# Antibody Fv design against a DUF2093 domain-containing protein

Target sequence: MLMSSRNEPARLEYGPNGFRVLRTGRFVHCAVSGEEIPLEDLRYWSVHYQEAYASAELATQRLTQDA

Starting Fv, numbered sequentially along each chain: VH: QVQLVQSGAEVKKPGSSVKVSCKASGGTFRYLIFGWVRQAPGQGLEWVGSVVLINGRTNYARKFQGRVTITADKSSNIAYMELTSLRFEDTAVYYCARERPPIFHSGRPLAYAYLDVWGQGTTVTVSS VL: QSALTQPPSASGSPGQSVTISCTGTYNDIGRYDGVSWYQQHAGKVPKLMIFEVSKRPSGVPDRFSGSKSGNTASLTVSGLQAEDEADYYCSSYVVDTLKFVFGGGTKLTVL

Modelled complex:
Amino acid sequence: MLMSSRNEPARLEYGPNGFRVLRTGRFVHCAVSGEEIPLEDLRYWSVHYQEAYASAELATQRLTQDA
Amino acid sequence: QVQLVQSGAEVKKPGSSVKVSCKASGGTFRYLIFGWVRQAPGQGLEWVGSVVLINGRTNYARKFQGRVTITADKSSNIAYMELTSLRFEDTAVYYCARERPPIFHSGRPLAYAYLDVWGQGTTVTVSS
Amino acid sequence: QSALTQPPSASGSPGQSVTISCTGTYNDIGRYDGVSWYQQHAGKVPKLMIFEVSKRPSGVPDRFSGSKSGNTASLTVSGLQAEDEADYYCSSYVVDTLKFVFGGGTKLTVL
Repeated sequence: MLMSSRNEPARLEYGPNGFRVLRTGRFVHCAVSGEEIPLEDLRYWSVHYQEAYASAELATQRLTQDA
Repeated sequence: QVQLVQSGAEVKKPGSSVKVSCKASGGTFRYLIFGWVRQAPGQGLEWVGSVVLINGRTNYARKFQGRVTITADKSSNIAYMELTSLRFEDTAVYYCARERPPIFHSGRPLAYAYLDVWGQGTTVTVSS
Repeated sequence: QSALTQPPSASGSPGQSVTISCTGTYNDIGRYDGVSWYQQHAGKVPKLMIFEVSKRPSGVPDRFSGSKSGNTASLTVSGLQAEDEADYYCSSYVVDTLKFVFGGGTKLTVL
């Protein structure tokens, strides 16, 4: 019997007012830095790209680049 | 500099369909969102819908739900807007525009969407 | 019938200031700061003049300014010049639905 996913990231669906848990987990990865973001600390995301960000600075960096 | 170049003018009969293209060039477009806005002769701007290039997510104005399909080809950076069951009132210039993405937050958004780069427009005339 | 209400016309003399209003609901205008303004000269494509209520893109002169009070956003054009004669559209990004809505437009005439 495999105990897979105990320490795996959550899978979330992001909306304009928050996020919904699709698969349980304790954290998600920042799309920019790769760092783990515990769900209780998750504050920044994109609905259009379904991505989480560790900080306002990283979100801004990601979503305002043209190249 | 990002540029949006649209396909040429179309003349269509009522009941038919039209498909307008919009190609993005002059950059790398990982986070490109194509918006579509139309303008009937002598009238104002009207938002039609949008598509996210990389993942194909769409959002349509309620007025066009069921008649519009917006798609994107990420390998070519081209978006398409198809409008079916054409009527005389669908005669308009159809613009594509780059939508800057919002940044969502657990409180208020940090940034809001807007349309900063516009294509040259495609005139669609529905005539019998 | 547009979701946002603008006066159909506005006018001023060179050097004066003109303010164009854009009124919606709490959810369209009052609650969030997704208001933009677009300028369109006759026969031309729209150009972004203001975003996020009051921010100007690079290259837009500072005589164009935006503000909001309650459910009404405003575009003010100061030091009016002949080339400011155009149609002006407000829009709002309605956060809860992820959709744009536009005003009906205002024809600005420079007398």

All structures and binding effects described here are computed predictions, not laboratory measurements.

## CDR-H3 and the edge of CDR-H1

Round 1 makes the replacement I103N in VH CDR-H3, where Ile103 packs against Ala59, Thr60 and Leu63 of a target helix. This variant's predicted binding is far weaker than that of the starting design, which remains the current lead. The complex cannot be modelled with confidence, so the new contacts are unknown. A polar amide probably suits this largely nonpolar patch poorly.

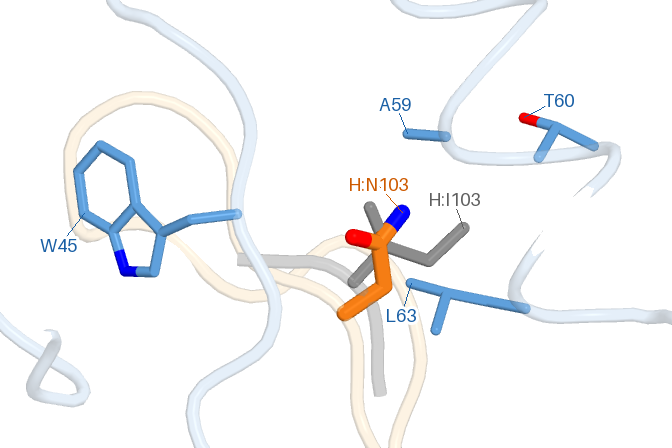
VH I103N beside target Ala59, Thr60 and Leu63, with the old side chain gray, the new one orange and target residues blue. Throughout, dashed lines are the polar contacts of just the one model drawn; some don't hold up in repeat predictions, and the text doesn't count them.

Round 2 tries T28R in VH CDR-H1, where Thr28 only grazes target Asp66 and Ala67. Predicted affinity is essentially unaltered, and the replacement is not kept. Arginine rests against Asp66, but a contact at the target's tail may be worth little.

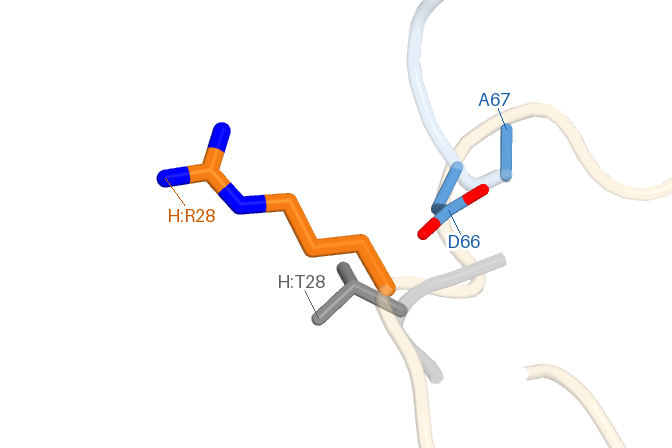
VH T28R with target Asp66 and Ala67.

Round 3 tests H105W in VH CDR-H3, where His105 lies against target Arg43 and Tyr44. Introducing tryptophan sharply decreases predicted affinity. Both contacts persist and VL Leu98 reaches target Val47, but VH Ser106 stops packing on target Trp45. The bulky ring may unsettle the loop.

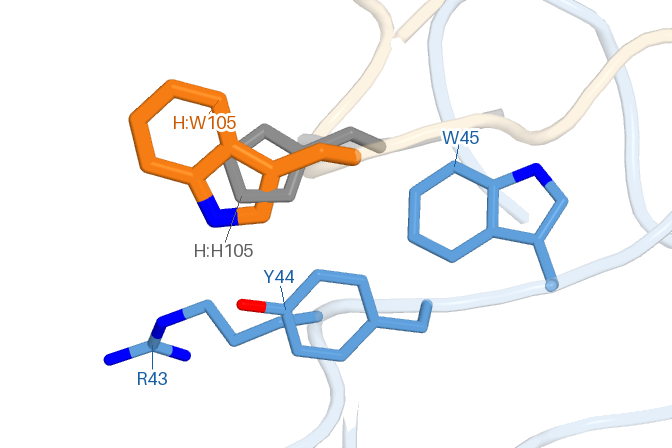
VH H105W with target Arg43, Tyr44 and Trp45.

Round 4 replaces the same histidine through VH H105F. According to the model, this decreases binding, though less severely. Phenylalanine also meets target Arg43 and Tyr44, and VH Ile103 gains target Ser46 and Tyr53, while VH Ser106 again leaves target Trp45. Larger, more hydrophobic rings seem unwelcome here, so histidine stays.

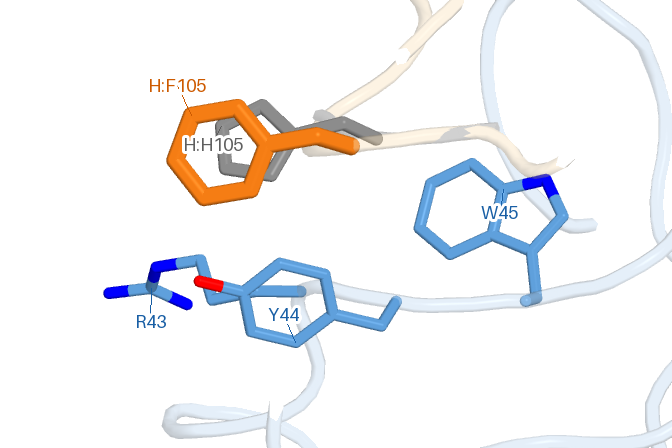
VH H105F with target Arg43, Tyr44 and Trp45.

Round 5 returns to the isoleucine on the target helix with VH I103S. This variant is predicted to bind far more weakly than the current lead. Serine retains only target Leu63, and VH Ser106 loses target Trp45, although VH Thr28 gains a backbone hydrogen bond to target Ala67. Both smaller, polar replacements point to a need for hydrophobic bulk.

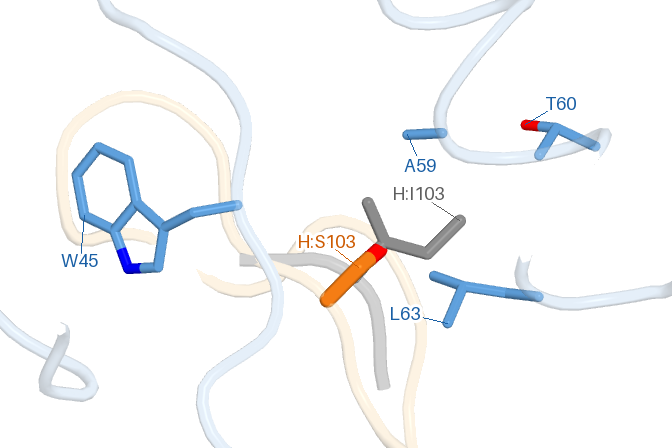
VH I103S with target Ala59, Thr60 and Leu63.

Round 6 makes L110I in VH CDR-H3, where Leu110 sits against target Tyr44 and Ala56. Predicted affinity is compromised, so leucine stays. Isoleucine touches the same residues, leaving the loss unexplained by contacts. Branching closer to the backbone may fit less well.

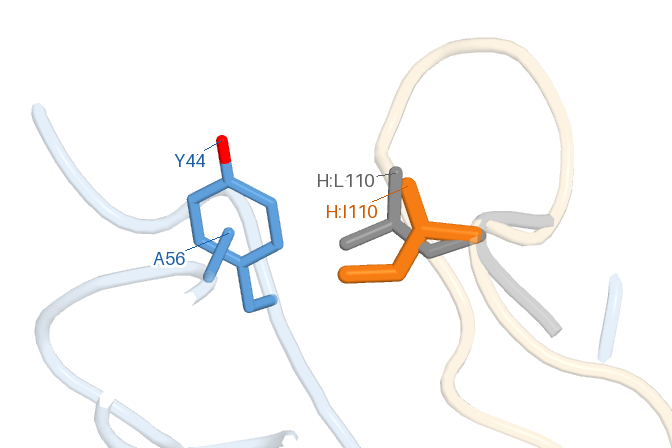
VH L110I with target Tyr44 and Ala56.

Round 7 tests P101L in VH CDR-H3, where Pro101 packs against target Tyr49 and Leu63. Introducing leucine greatly decreases computed affinity. It keeps both partners and adds target His48, so lost contacts are not the explanation. Proline's ring restricts the backbone and probably helps hold the loop in shape.

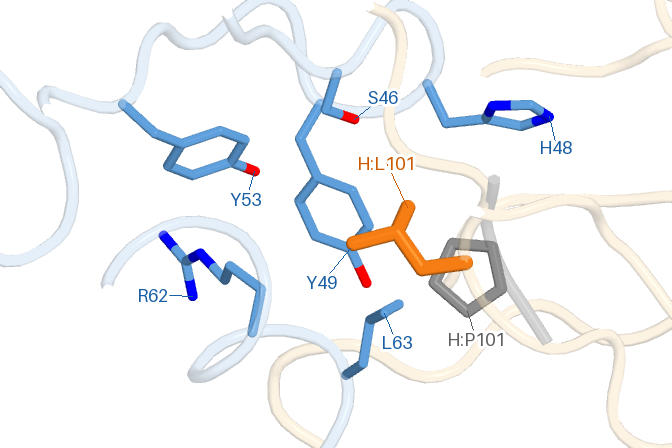
VH P101L with target His48, Tyr49 and Leu63.

Round 8 applies P102L to the neighboring VH proline, which touches target His48. In the model, binding decreases steeply, and both prolines are retained. No reliable binding geometry emerges, so any reason is tentative, but loop rigidity may matter here too.

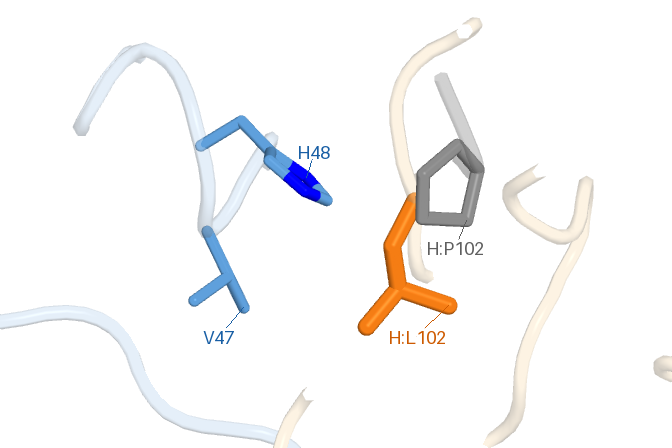
VH P102L with target Val47 and His48.

## CDR-H1 around target Tyr49

Round 9 tries VH I33S, where Ile33 packs against target His48 and Tyr49. This variant's predicted binding is weaker than the current lead's, and it is set aside. Serine and the backbone of VH Leu32 both hydrogen-bond to Tyr49, but apparently this does not repay the lost packing against the two rings.

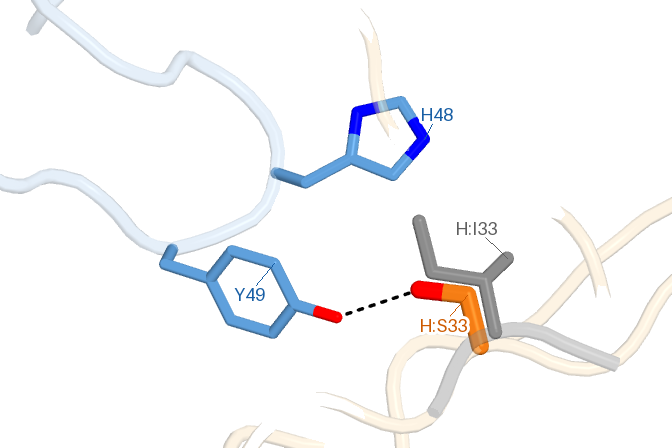
VH I33S with target His48 and Tyr49.

Round 10 makes VH Y31T. Tyr31 packs against target Tyr49 and Arg62, hydrogen-bonding to the former through its backbone and also to the latter. Predicted affinity is about the same, and tyrosine stays. Threonine preserves the packing and the Tyr49 bond, trading the Arg62 bond for bonds to target Asp66, while VH Arg30 bonds to target Gln65. These exchanges may roughly cancel.

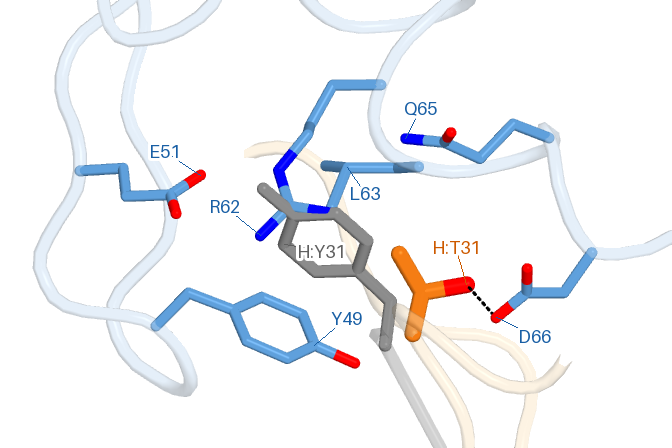
VH Y31T with target Tyr49, Arg62, Gln65 and Asp66.

## VH loops near target Trp45, Asp66 and His48

Round 11 tests F104M in VH CDR-H3. Phe104 packs against target Pro16, Trp45 and Val47, and shares a backbone hydrogen bond with Trp45. Introducing methionine increases predicted affinity, and this variant becomes the current lead. Methionine keeps the Pro16 and Trp45 interactions, while VL Leu98 takes over Val47. A flexible hydrophobic chain may settle here more easily than a rigid ring.

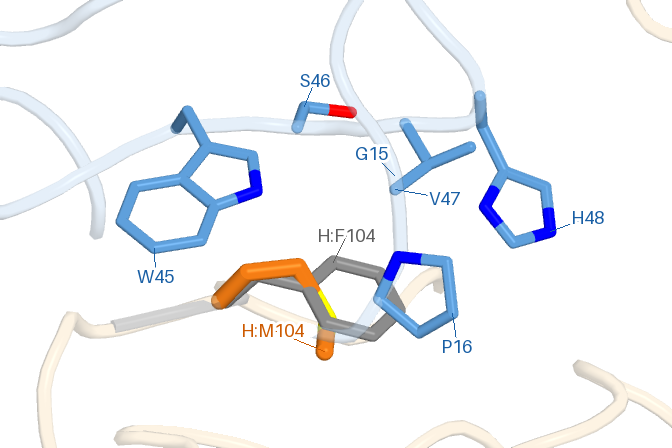
VH F104M with target Pro16, Trp45 and Val47.

Round 12 makes R30K in VH CDR-H1 of the new lead, where the Arg30 backbone hydrogen-bonds to target Asp66. According to the model, binding is largely unaffected, and arginine stays. Lysine has no persistent target contact, suggesting that the bond contributes little.

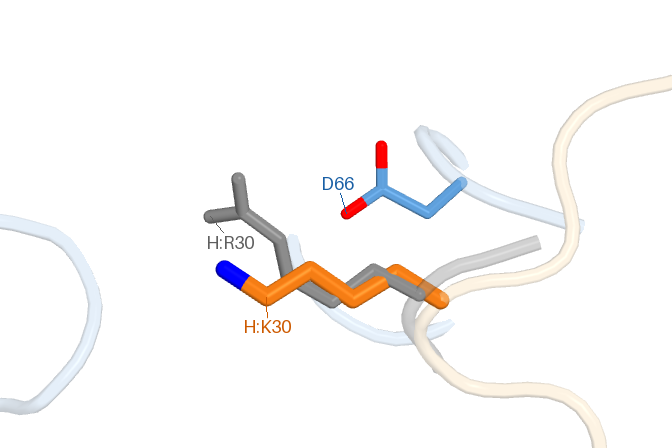
VH R30K with target Asp66.

Round 13 tries VH F29R next door, where Phe29 just brushes target Asp66. Predicted binding is on par with the current lead, which is retained. Arginine finds no lasting partner, though VH Thr28 now touches Asp66. This edge of the interface again appears tolerant.

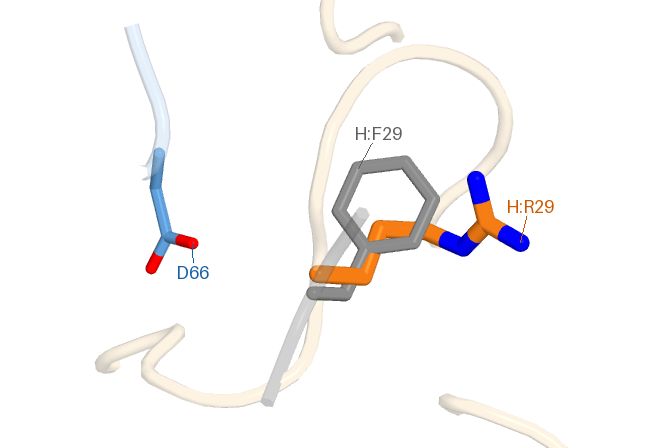
VH F29R with target Asp66.

Round 14 tests N55Y in VH CDR-H2, where Asn55 hydrogen-bonds to the backbone of target His48. Computed affinity is compromised, so asparagine stays. Tyrosine trades that bond for packing on target Tyr49. VH Glu99 and Pro101 lose target His48, and VH Arg57 loses target Gln50. VH Ile103 gains target Thr60, while VH Arg30 nears the like-charged target Arg62. A ring probably cannot substitute for the amide's well-placed bond.

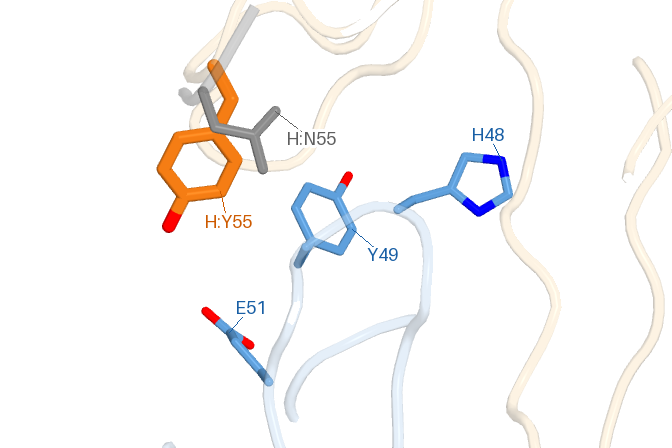
VH N55Y with target His48 and Tyr49.

## CDR-L3 and CDR-H3 near target Val47 and Tyr44

Round 15 makes L98Y in VL CDR-L3, where Leu98 touches target Pro16 and Val47. Introducing tyrosine markedly decreases predicted affinity, and leucine is kept. The partners are unchanged and offer no explanation, though a larger, hydroxyl-bearing ring may crowd this nonpolar spot.

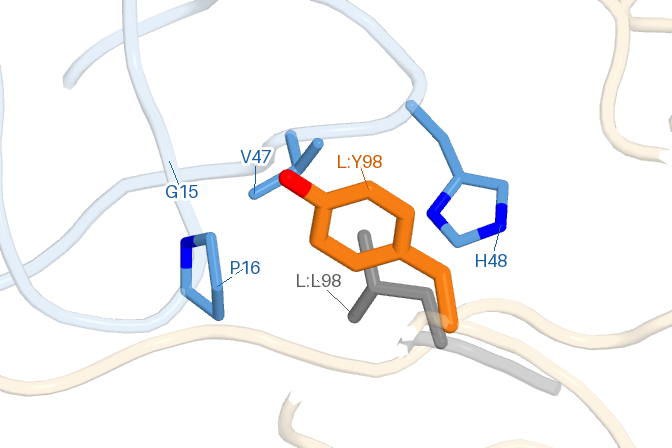
VL L98Y with target Pro16 and Val47.

Round 16 tries VH H105R, again replacing the histidine against target Arg43 and Tyr44. In the model, binding increases, and this variant becomes the current lead. Arginine packs on Tyr44 alone. VH Ile54 gains target Tyr49 and VH Ile103 gains target Thr60, while VH Glu99 and Pro101 lose target His48 and VH Arg30 approaches target Arg62. These mixed shifts do not settle the cause. A flexible, polar chain may lie along Tyr44 more comfortably than any ring tried.

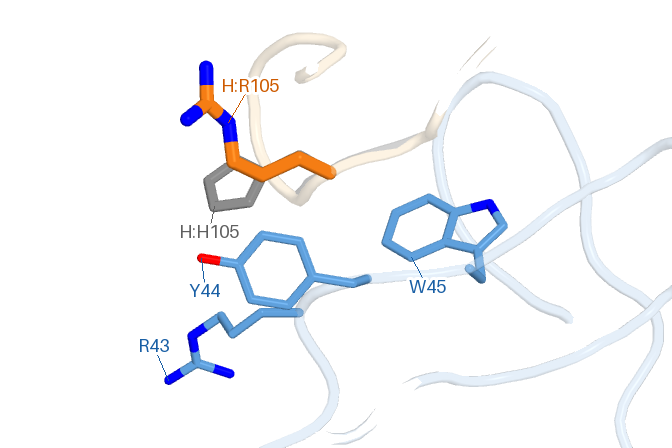
VH H105R with target Arg43, Tyr44 and Trp45.

## The complete interface

The best design carries VH F104M and H105R. It is predicted to bind far better than the start, with a confidently modelled interface.

Final sequence: VH: QVQLVQSGAEVKKPGSSVKVSCKASGGTFRYLIFGWVRQAPGQGLEWVGSVVLINGRTNYARKFQGRVTITADKSSNIAYMELTSLRFEDTAVYYCARERPPIMRSGRPLAYAYLDVWGQGTTVTVSS VL: QSALTQPPSASGSPGQSVTISCTGTYNDIGRYDGVSWYQQHAGKVPKLMIFEVSKRPSGVPDRFSGSKSGNTASLTVSGLQAEDEADYYCSSYVVDTLKFVFGGGTKLTVL

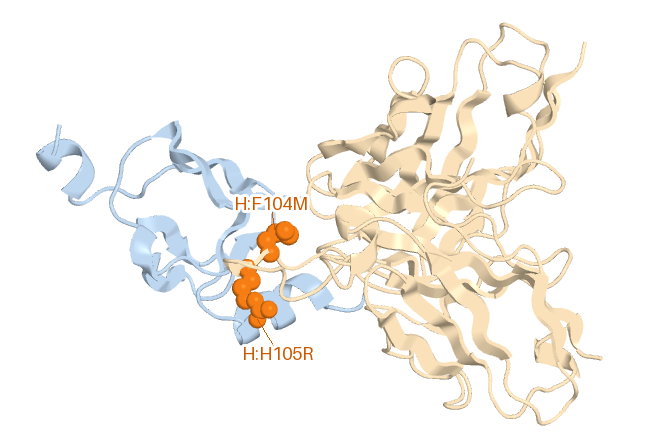
The final complex, with the target pale blue, the binder pale orange and side chains that differ from the start as orange spheres.

The predictions favor an interface centered on VH CDR-H3. They prefer prolines at 101 and 102, hydrophobic Ile103 on the target helix and Leu110 against target Tyr44 and Ala56. They also favor flexible side chains at the loop's tip: VH Met104 against target Pro16 and Trp45, and VH Arg105 along target Tyr44.

Around target His48 and Tyr49, the model favors nonpolar packing from VH Ile33 and a hydrogen bond from VH Asn55, with VL Leu98 covering target Val47. VH positions 28 to 31 tolerate the replacements tried without predicted gain. The changes to avoid are small polar residues at VH 33 or 103, leucine in place of either proline, isoleucine at VH 110, and large aromatic rings at VH 55, VH 105 or VL 98.